A nanobody against a glycosyltransferase family 28 domain

The surface covered by the binder consisted of a helix bearing both charged and hydrophobic side chains, the loop that follows it, and a neighbouring nonpolar patch. It belonged to a glycosyltransferase family 28 C-terminal domain protein from Bacillota. All structures and binding outcomes described here were computed, and none was measured in an experiment.

Target sequence: MIFVTVGTHEQQFNRLIKEVDRLKGEGFIQDEVFIQTGYSSYIPQYCEWEKIISYEKMNKLIEGSDVIITHGGPATFMGVFAKGKTPIVVPRQKNLESM

Starting nanobody sequence: QVQLVESGGGSVQAGGSLRLSCAASGYTSNILAIAWFRQAPGKGDERVAVIIKVFGIINYADSVKGRFTISQDNAKNTVYLQMNSLKPEDTALYYCASDARLNDDETVTNWGQGTQVTVSS

Structure prediction before any mutation:
């Protein structure tokens, strides 16, 4: 299982969410994928998703996932690390910014 | 605008090994993922192995775990598939495919022509 979280910050992280969703839809990702989308406006078509999830659900997803992708928020990083896992950190993208 | 060329296919006896190459050219910095697929006679496509470059993830089909290894040489823009302990059921046309970013909103899938692998008992 792959767990993707962009947290609940106000910033849009649509590029990450779109890339994951399209990789799933085109068969490059075949794992189950759950995305916490937060404030991002893109609605996944091929992945399970929720905007906001409980602390309990967050912990279950972290424990049950082989791969965890995050925006790098300190609390999320430390929570994943405390469970003996290393998250993949993707830089945040500000509104209208392209990298 | 990514071109993919496979090589390394051929015929081997069961238990043998082959190494496939997928050479990428063009706008390779936009590649998000490269995968090996195979199509056996009378069957649909199966994703055999993938490198999801954007996230540094490698995954395999259950049918090849422990026998096949995907790897890359970034200096040569080449992805390899090392196939060990080959079985007759591994006989297929092997393709590589890439998913590459076209712009902020779109990606494109590019397919290679494929290379035949035949494993005799």

Numbering is sequential along each chain and follows no antibody scheme. In the starting model, binder A33, A35, V50, A97, D99 and T109 surrounded target F28 in the loop. Binder F55, in CDR2, lay against target L16, V20, I69 and V90, while R101 and D105, in CDR3, formed salt bridges with target E19 and K18 on the helix. Each round applied substitutions to the best design so far and was judged against it.

Round 1 introduced V50→L, V54→D and I57→P in CDR2, and the modelled interface deteriorated. The pose shifted, and although L50 reached target I29 as well as F28, P57 retained little of the contact with target I88. D54 also placed a negative charge near target E19, a plausible source of repulsion. The starting design was retained.

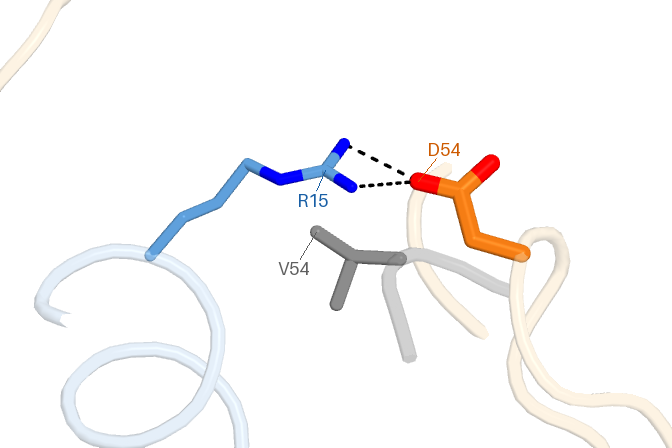
V54→D near target R15, with the old binder superposed on the new pose, the old side chain in gray, the new in orange and target residues in blue. Throughout, dashed lines are the polar contacts of just the one model drawn; only those that persist from model to model count as bonds in the text.

With I52→F and V54→L in round 2, predicted binding was far weaker. Binder I52 had rested against target I29, and V54 had grazed target E19 and L23. The variant could not be placed reliably, so crowding by the larger side chains remained conjecture, and both were discarded.

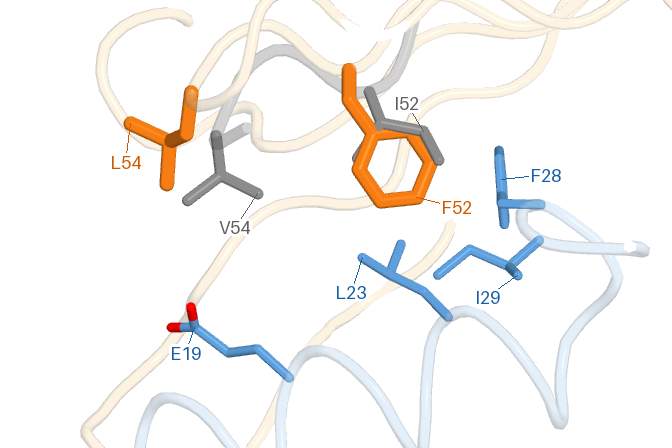
I52→F and V54→L, superposed on the earlier pose, with target E19, L23, F28 and I29.

In round 3, R101→D and D105→L sharply decreased predicted affinity and were rejected. No dependable pose emerged. Both substitutions removed salt-bridging groups, and an aspartate at binder position 101 would be expected to repel target E19, the arginine's former partner.

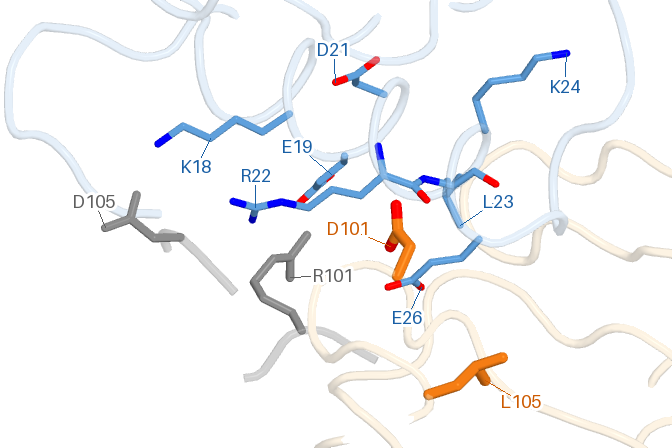
R101→D and D105→L, superposed on the earlier pose, with target K18, E19 and R22.

Round 4 paired F55→V with T107→S and scored about level with the starting design, which stayed in place. The smaller V55 kept target I69 and V90 but lost L16 and V20, while binder V54 moved against target E19 and S107 remained peripheral. An aromatic ring at position 55 thus appeared dispensable in this setting.

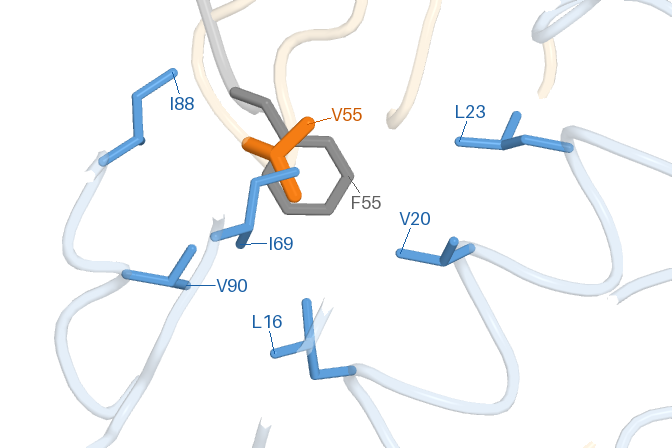
F55→V with target L16, V20, I69 and V90.

The round 5 variant, R101→H with T107→E, was expected to be a much weaker binder and was dropped. Its placement was uncertain. Histidine is shorter than arginine and mostly neutral, so it probably could not sustain the salt bridge to target E19; any pairing of E107 with nearby target R22 was unconfirmed.

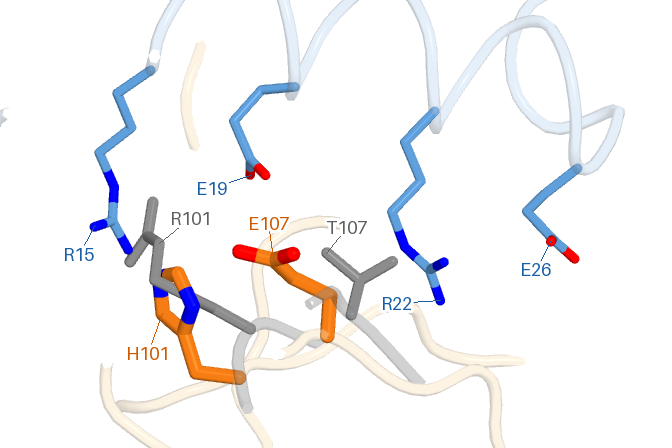
R101→H and T107→E with target R15, E19, R22 and E26.

Round 6 combined N59→D and R101→K, which scored far below the starting design and were not kept. There was no trustworthy pose to inspect. Lysine preserved the positive charge, but binder N59 had hydrogen-bonded to target D31, and an aspartate there may have turned attraction into repulsion.

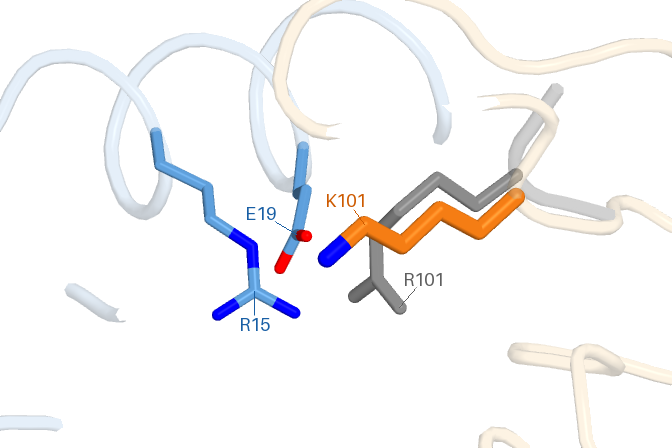
R101→K with target R15 and E19.

D99→N and T107→S, both in CDR3, increased predicted affinity in round 7. The contacts did not explain this: N99 touched target L23 and F28 as the aspartate had, and S107 still only brushed target R22. Removing a charge from beside hydrophobic residues may have lowered the cost of shedding water. Both substitutions entered the best design so far.

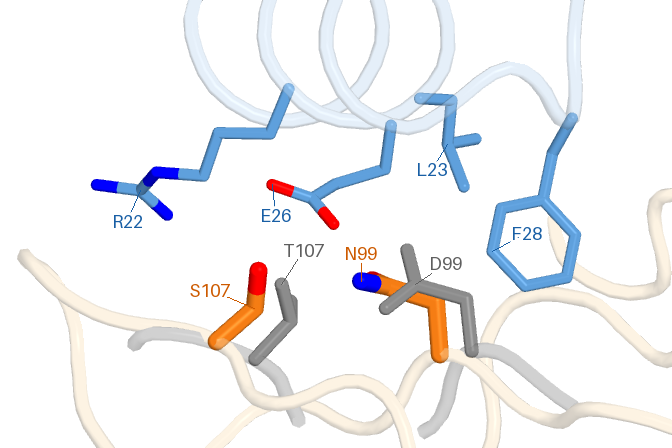
D99→N and T107→S with target R22, L23, E26 and F28.

Round 8 tested A35→M, N99→R and E106→D, and the modelled interface deteriorated severely. R99 formed a salt bridge with target E26, and D106 made no lasting contact. However, the pose shifted, and binder V50 and framework R47 lost their hold on target F28. The longer M35 and R99, both touching that ring, may have crowded it. None was adopted.

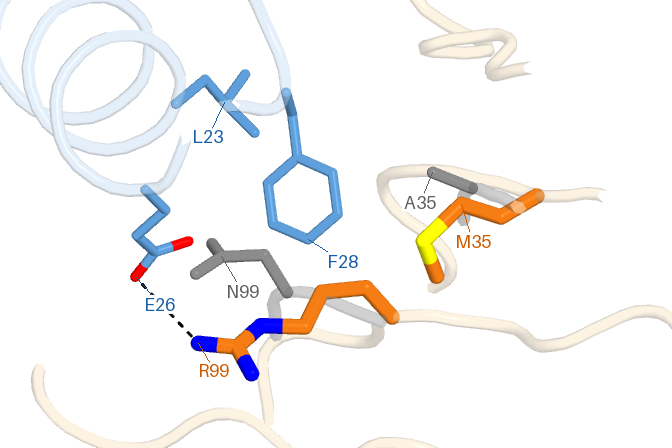
N99→R and A35→M with target L23, E26 and F28.

After L32→I, N99→I and V108→T in round 9, predicted binding was stronger. I32, in CDR1, kept the contact with target E19, and T108 grazed target R22. I99 met target R22 and E26 in addition to L23 and F28, suggesting that a nonpolar side chain suited both the hydrophobic residues and the aliphatic stems of the charged ones. Binder F37 also gained target G27 and F28, although binder T109 left F28 and D105 lost its backbone hydrogen bond to target R22. All three substitutions were carried forward.

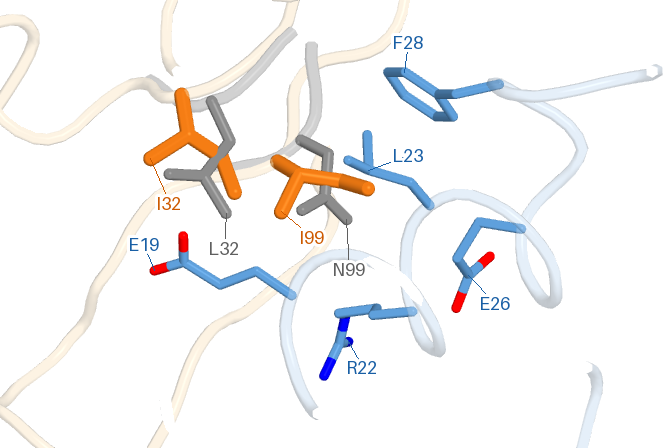
N99→I and L32→I with target E19, R22, L23, E26 and F28.

Round 10, with V50→I and A97→L, scored far below the round 9 design, which was retained. Both original residues had lined the space around target F28. In the shifted pose I50 still touched the ring, but L97 had no persistent partner and binder A33 and A35 lost it, as though the added bulk had displaced it.

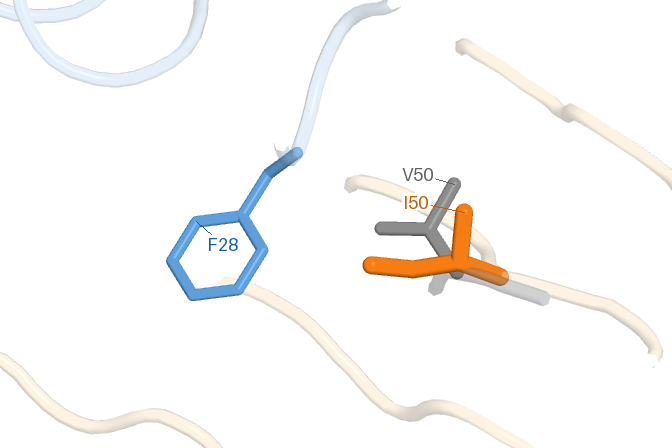
V50→I with target F28.

Predicted affinity decreased steeply in round 11 with A33→Y, F55→Y and D104→S, and all were set aside. No convincing pose was obtained. Tyrosine may have been too large beside target F28 at position 33, or too polar for the hydrophobic patch at position 55. Serine also removed the charge that had by then paired binder D104 with target R15.

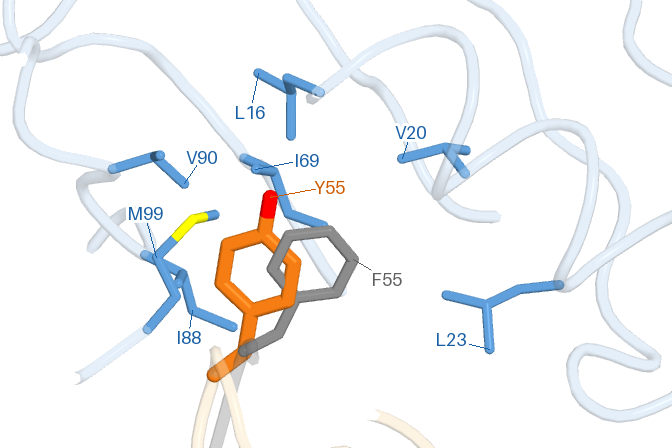
F55→Y, superposed on the earlier pose, with target L16, V20, I69, I88 and V90.

V54→F and A97→L made up round 12, and the variant was expected to be a far weaker binder. Its position on the target was unresolved. Leucine at 97 again replaced a small neighbour of target F28, though the new ring where V54 had skimmed target E19 could also have been responsible. Neither was kept.

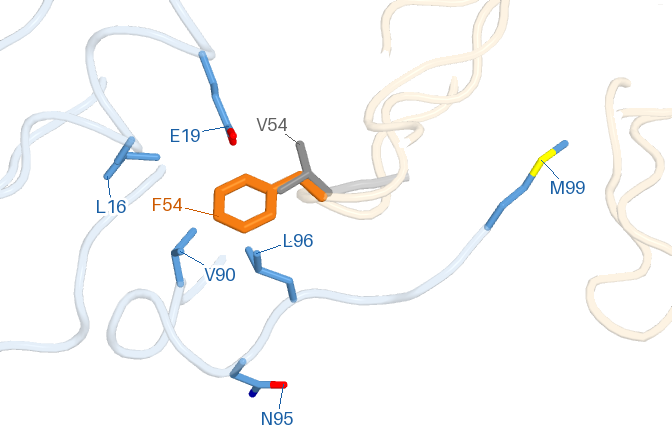
V54→F with target L16, E19 and V90.

In round 13, R101→N and T109→W gave much weaker predicted binding and were abandoned. Without a reliable pose, only the former contacts offered guidance. Asparagine could not form a salt bridge with target E19, and tryptophan removed the small hydroxyl-bearing side chain that had hydrogen-bonded to target R22 and rested against target E26.

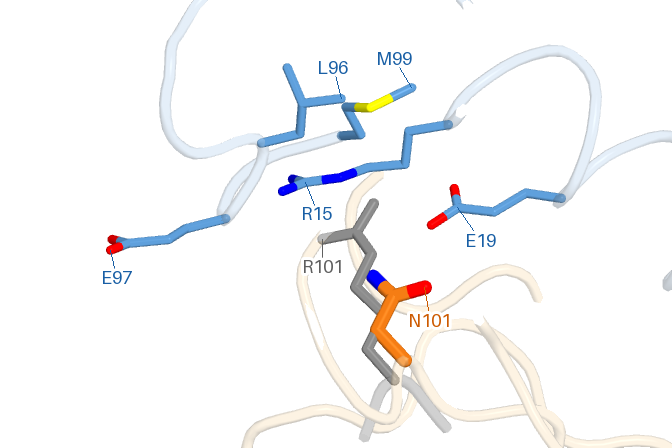
R101→N, superposed on the earlier pose, with target R15 and E19.

Round 14 brought R101→K, D104→E and E106→K together, and the modelled interface deteriorated. K101 and E104 preserved the salt bridges to target E19 and R15, respectively, and K106 made no stable contact. Binder I32 lost target E19, however, and S107 lost a hydrogen bond to target R22. Conserving the charge pairs was evidently insufficient, and the round 9 design stood.

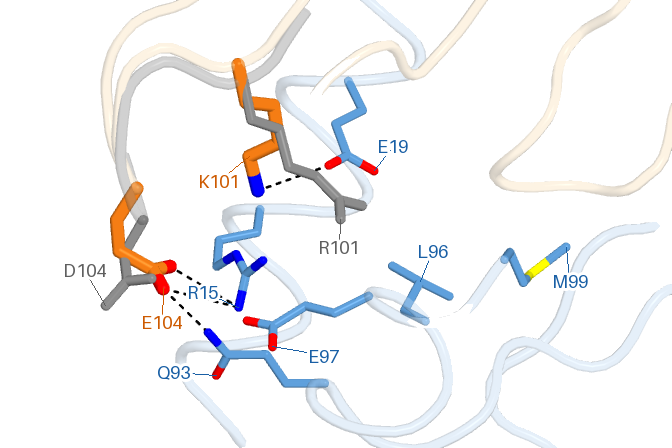
R101→K and D104→E with target R15 and E19.

The round 15 substitutions, V50→K and I99→D, scored far below the best design so far and went no further. The complex could not be modelled with certainty. Each replaced a hydrophobic neighbour of target F28 with a charge that would probably be costly to bury, although the starting design had accommodated D99.

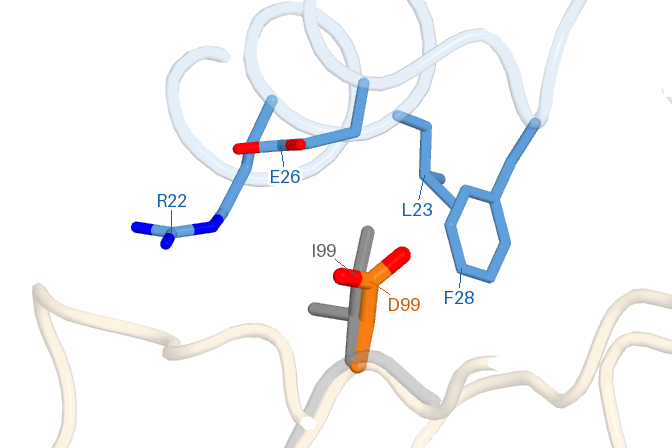
I99→D, superposed on the earlier pose, with target R22, L23, E26 and F28.

With A33→W, V54→L and D105→E in round 16, predicted affinity decreased greatly, and the variant was discarded. No credible arrangement was found. Binder V54 and D105 had made only marginal contacts, with target E19 and K18, whereas A33 had directly adjoined target F28, making a clash from tryptophan a plausible cause.

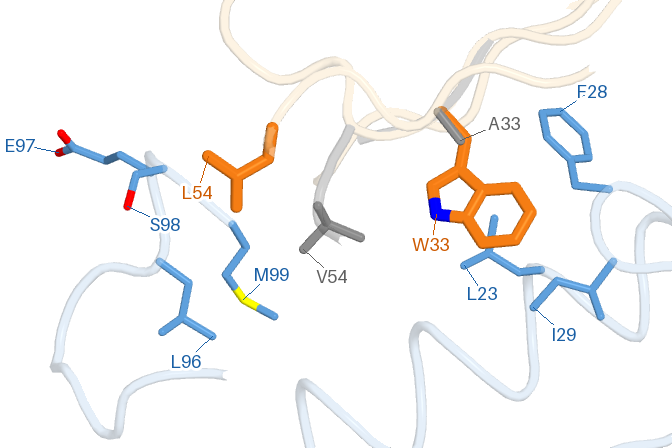
A33→W and V54→L, superposed on the earlier pose, with target L23, F28 and I29.

Round 17 introduced I32→M, F55→W and N59→T, for which predicted binding was weaker. M32 kept target E19, while T59 lost a faint contact with target D31. W55 gained target L23 and I29 but gave up L16 and V90, suggesting that the larger ring sat differently in the patch, and binder I52 lost target L23. The round 9 design remained in place.

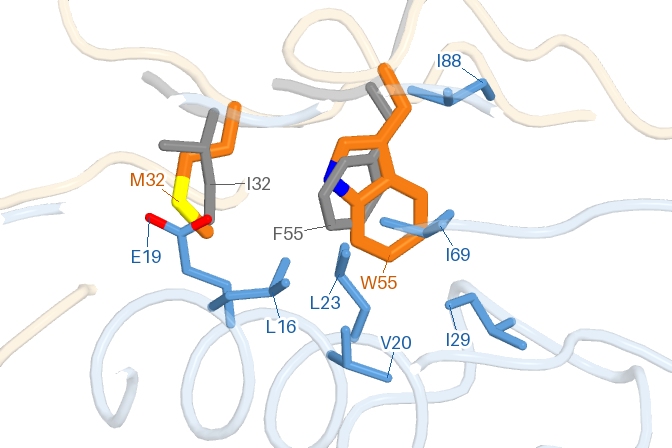
F55→W and I32→M with target L16, E19, V20, L23, I29, I69 and I88.

I99→K and S107→T followed in round 18, where the modelled interface deteriorated markedly. K99 formed a salt bridge with target E26, but T107 lost the serine's hydrogen bonds to target R22, and binder F37 lost target G27 and F28. As in round 8, a salt bridge from position 99 apparently did not offset losses elsewhere, and both substitutions were rejected.

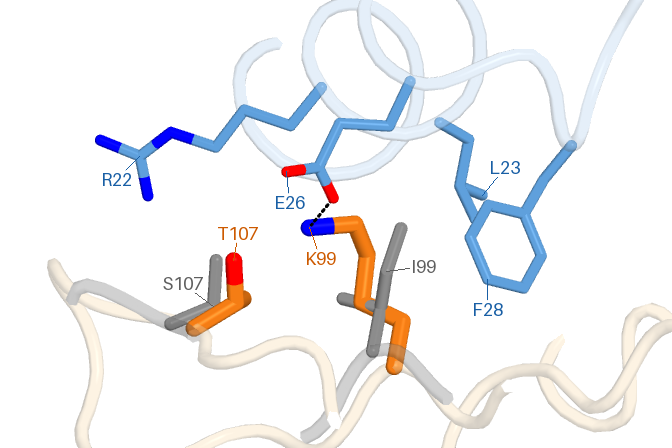
I99→K and S107→T with target R22, L23, E26 and F28.

Round 19 combined V54→I with D104→N and scored above the best design so far, so both were adopted. I54 lay against target E19, which valine had only skimmed, while N104 exchanged the salt bridge with target R15 for a slight contact. Closer packing may have outweighed that loss. Since variants with leucine or phenylalanine at 54 had fared poorly, isoleucine's valine-like branching might have mattered, although none of these substitutions was tested alone.

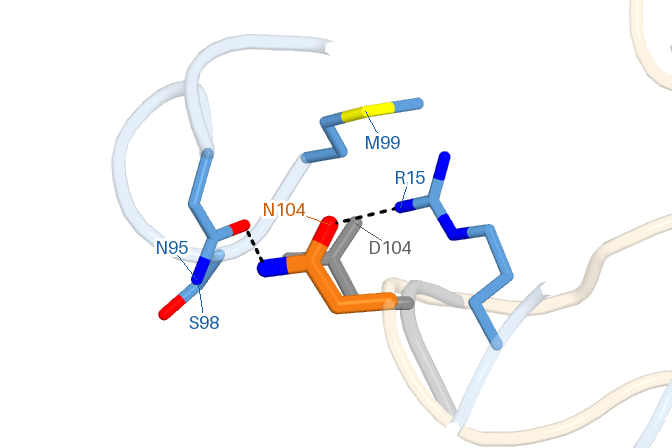
D104→N with target R15, N95, S98 and M99.

The round 19 design was the best overall, carrying L32→I, V54→I, D99→I, D104→N, T107→S and V108→T. Its interface was modelled with confidence, and it was expected to be a much stronger binder than the starting nanobody.

Final nanobody sequence: QVQLVESGGGSVQAGGSLRLSCAASGYTSNIIAIAWFRQAPGKGDERVAVIIKIFGIINYADSVKGRFTISQDNAKNTVYLQMNSLKPEDTALYYCASIARLNNDESTTNWGQGTQVTVSS

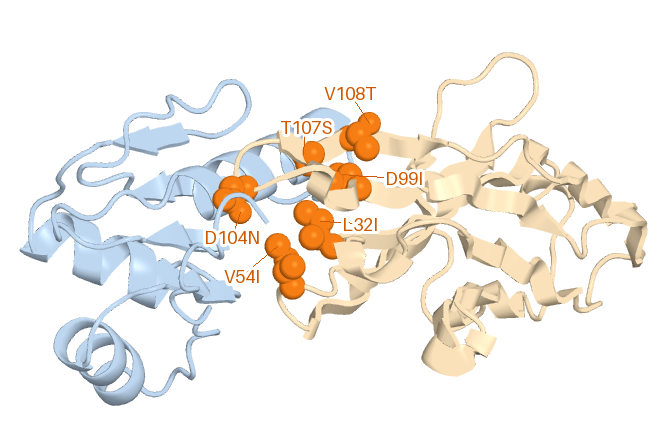
The final complex, with the target in pale blue, the binder in pale orange and side chains that differ from the start as orange spheres.

Because substitutions always came in groups, preferences at single positions remained inferences. The predictions favored a close-fitting, nonpolar enclosure for target F28, with alanine at binder positions 33, 35 and 97, valine at 50 and isoleucine at 99, supported by framework F37 and R47. For the hydrophobic surface around target L23, I29, I69 and I88, they favored binder I52, F55 and I57, with valine apparently tolerated at 55. Along the helix, they favored R101 paired with target E19, isoleucines at 32 and 54 beside it, and small polar residues at 107 and 109 hydrogen-bonding to target R22; salt bridges to target R15 and K18 appeared dispensable. They disfavored added bulk or charge around target F28, acidic residues facing target E19 or D31, and replacement of binder R101.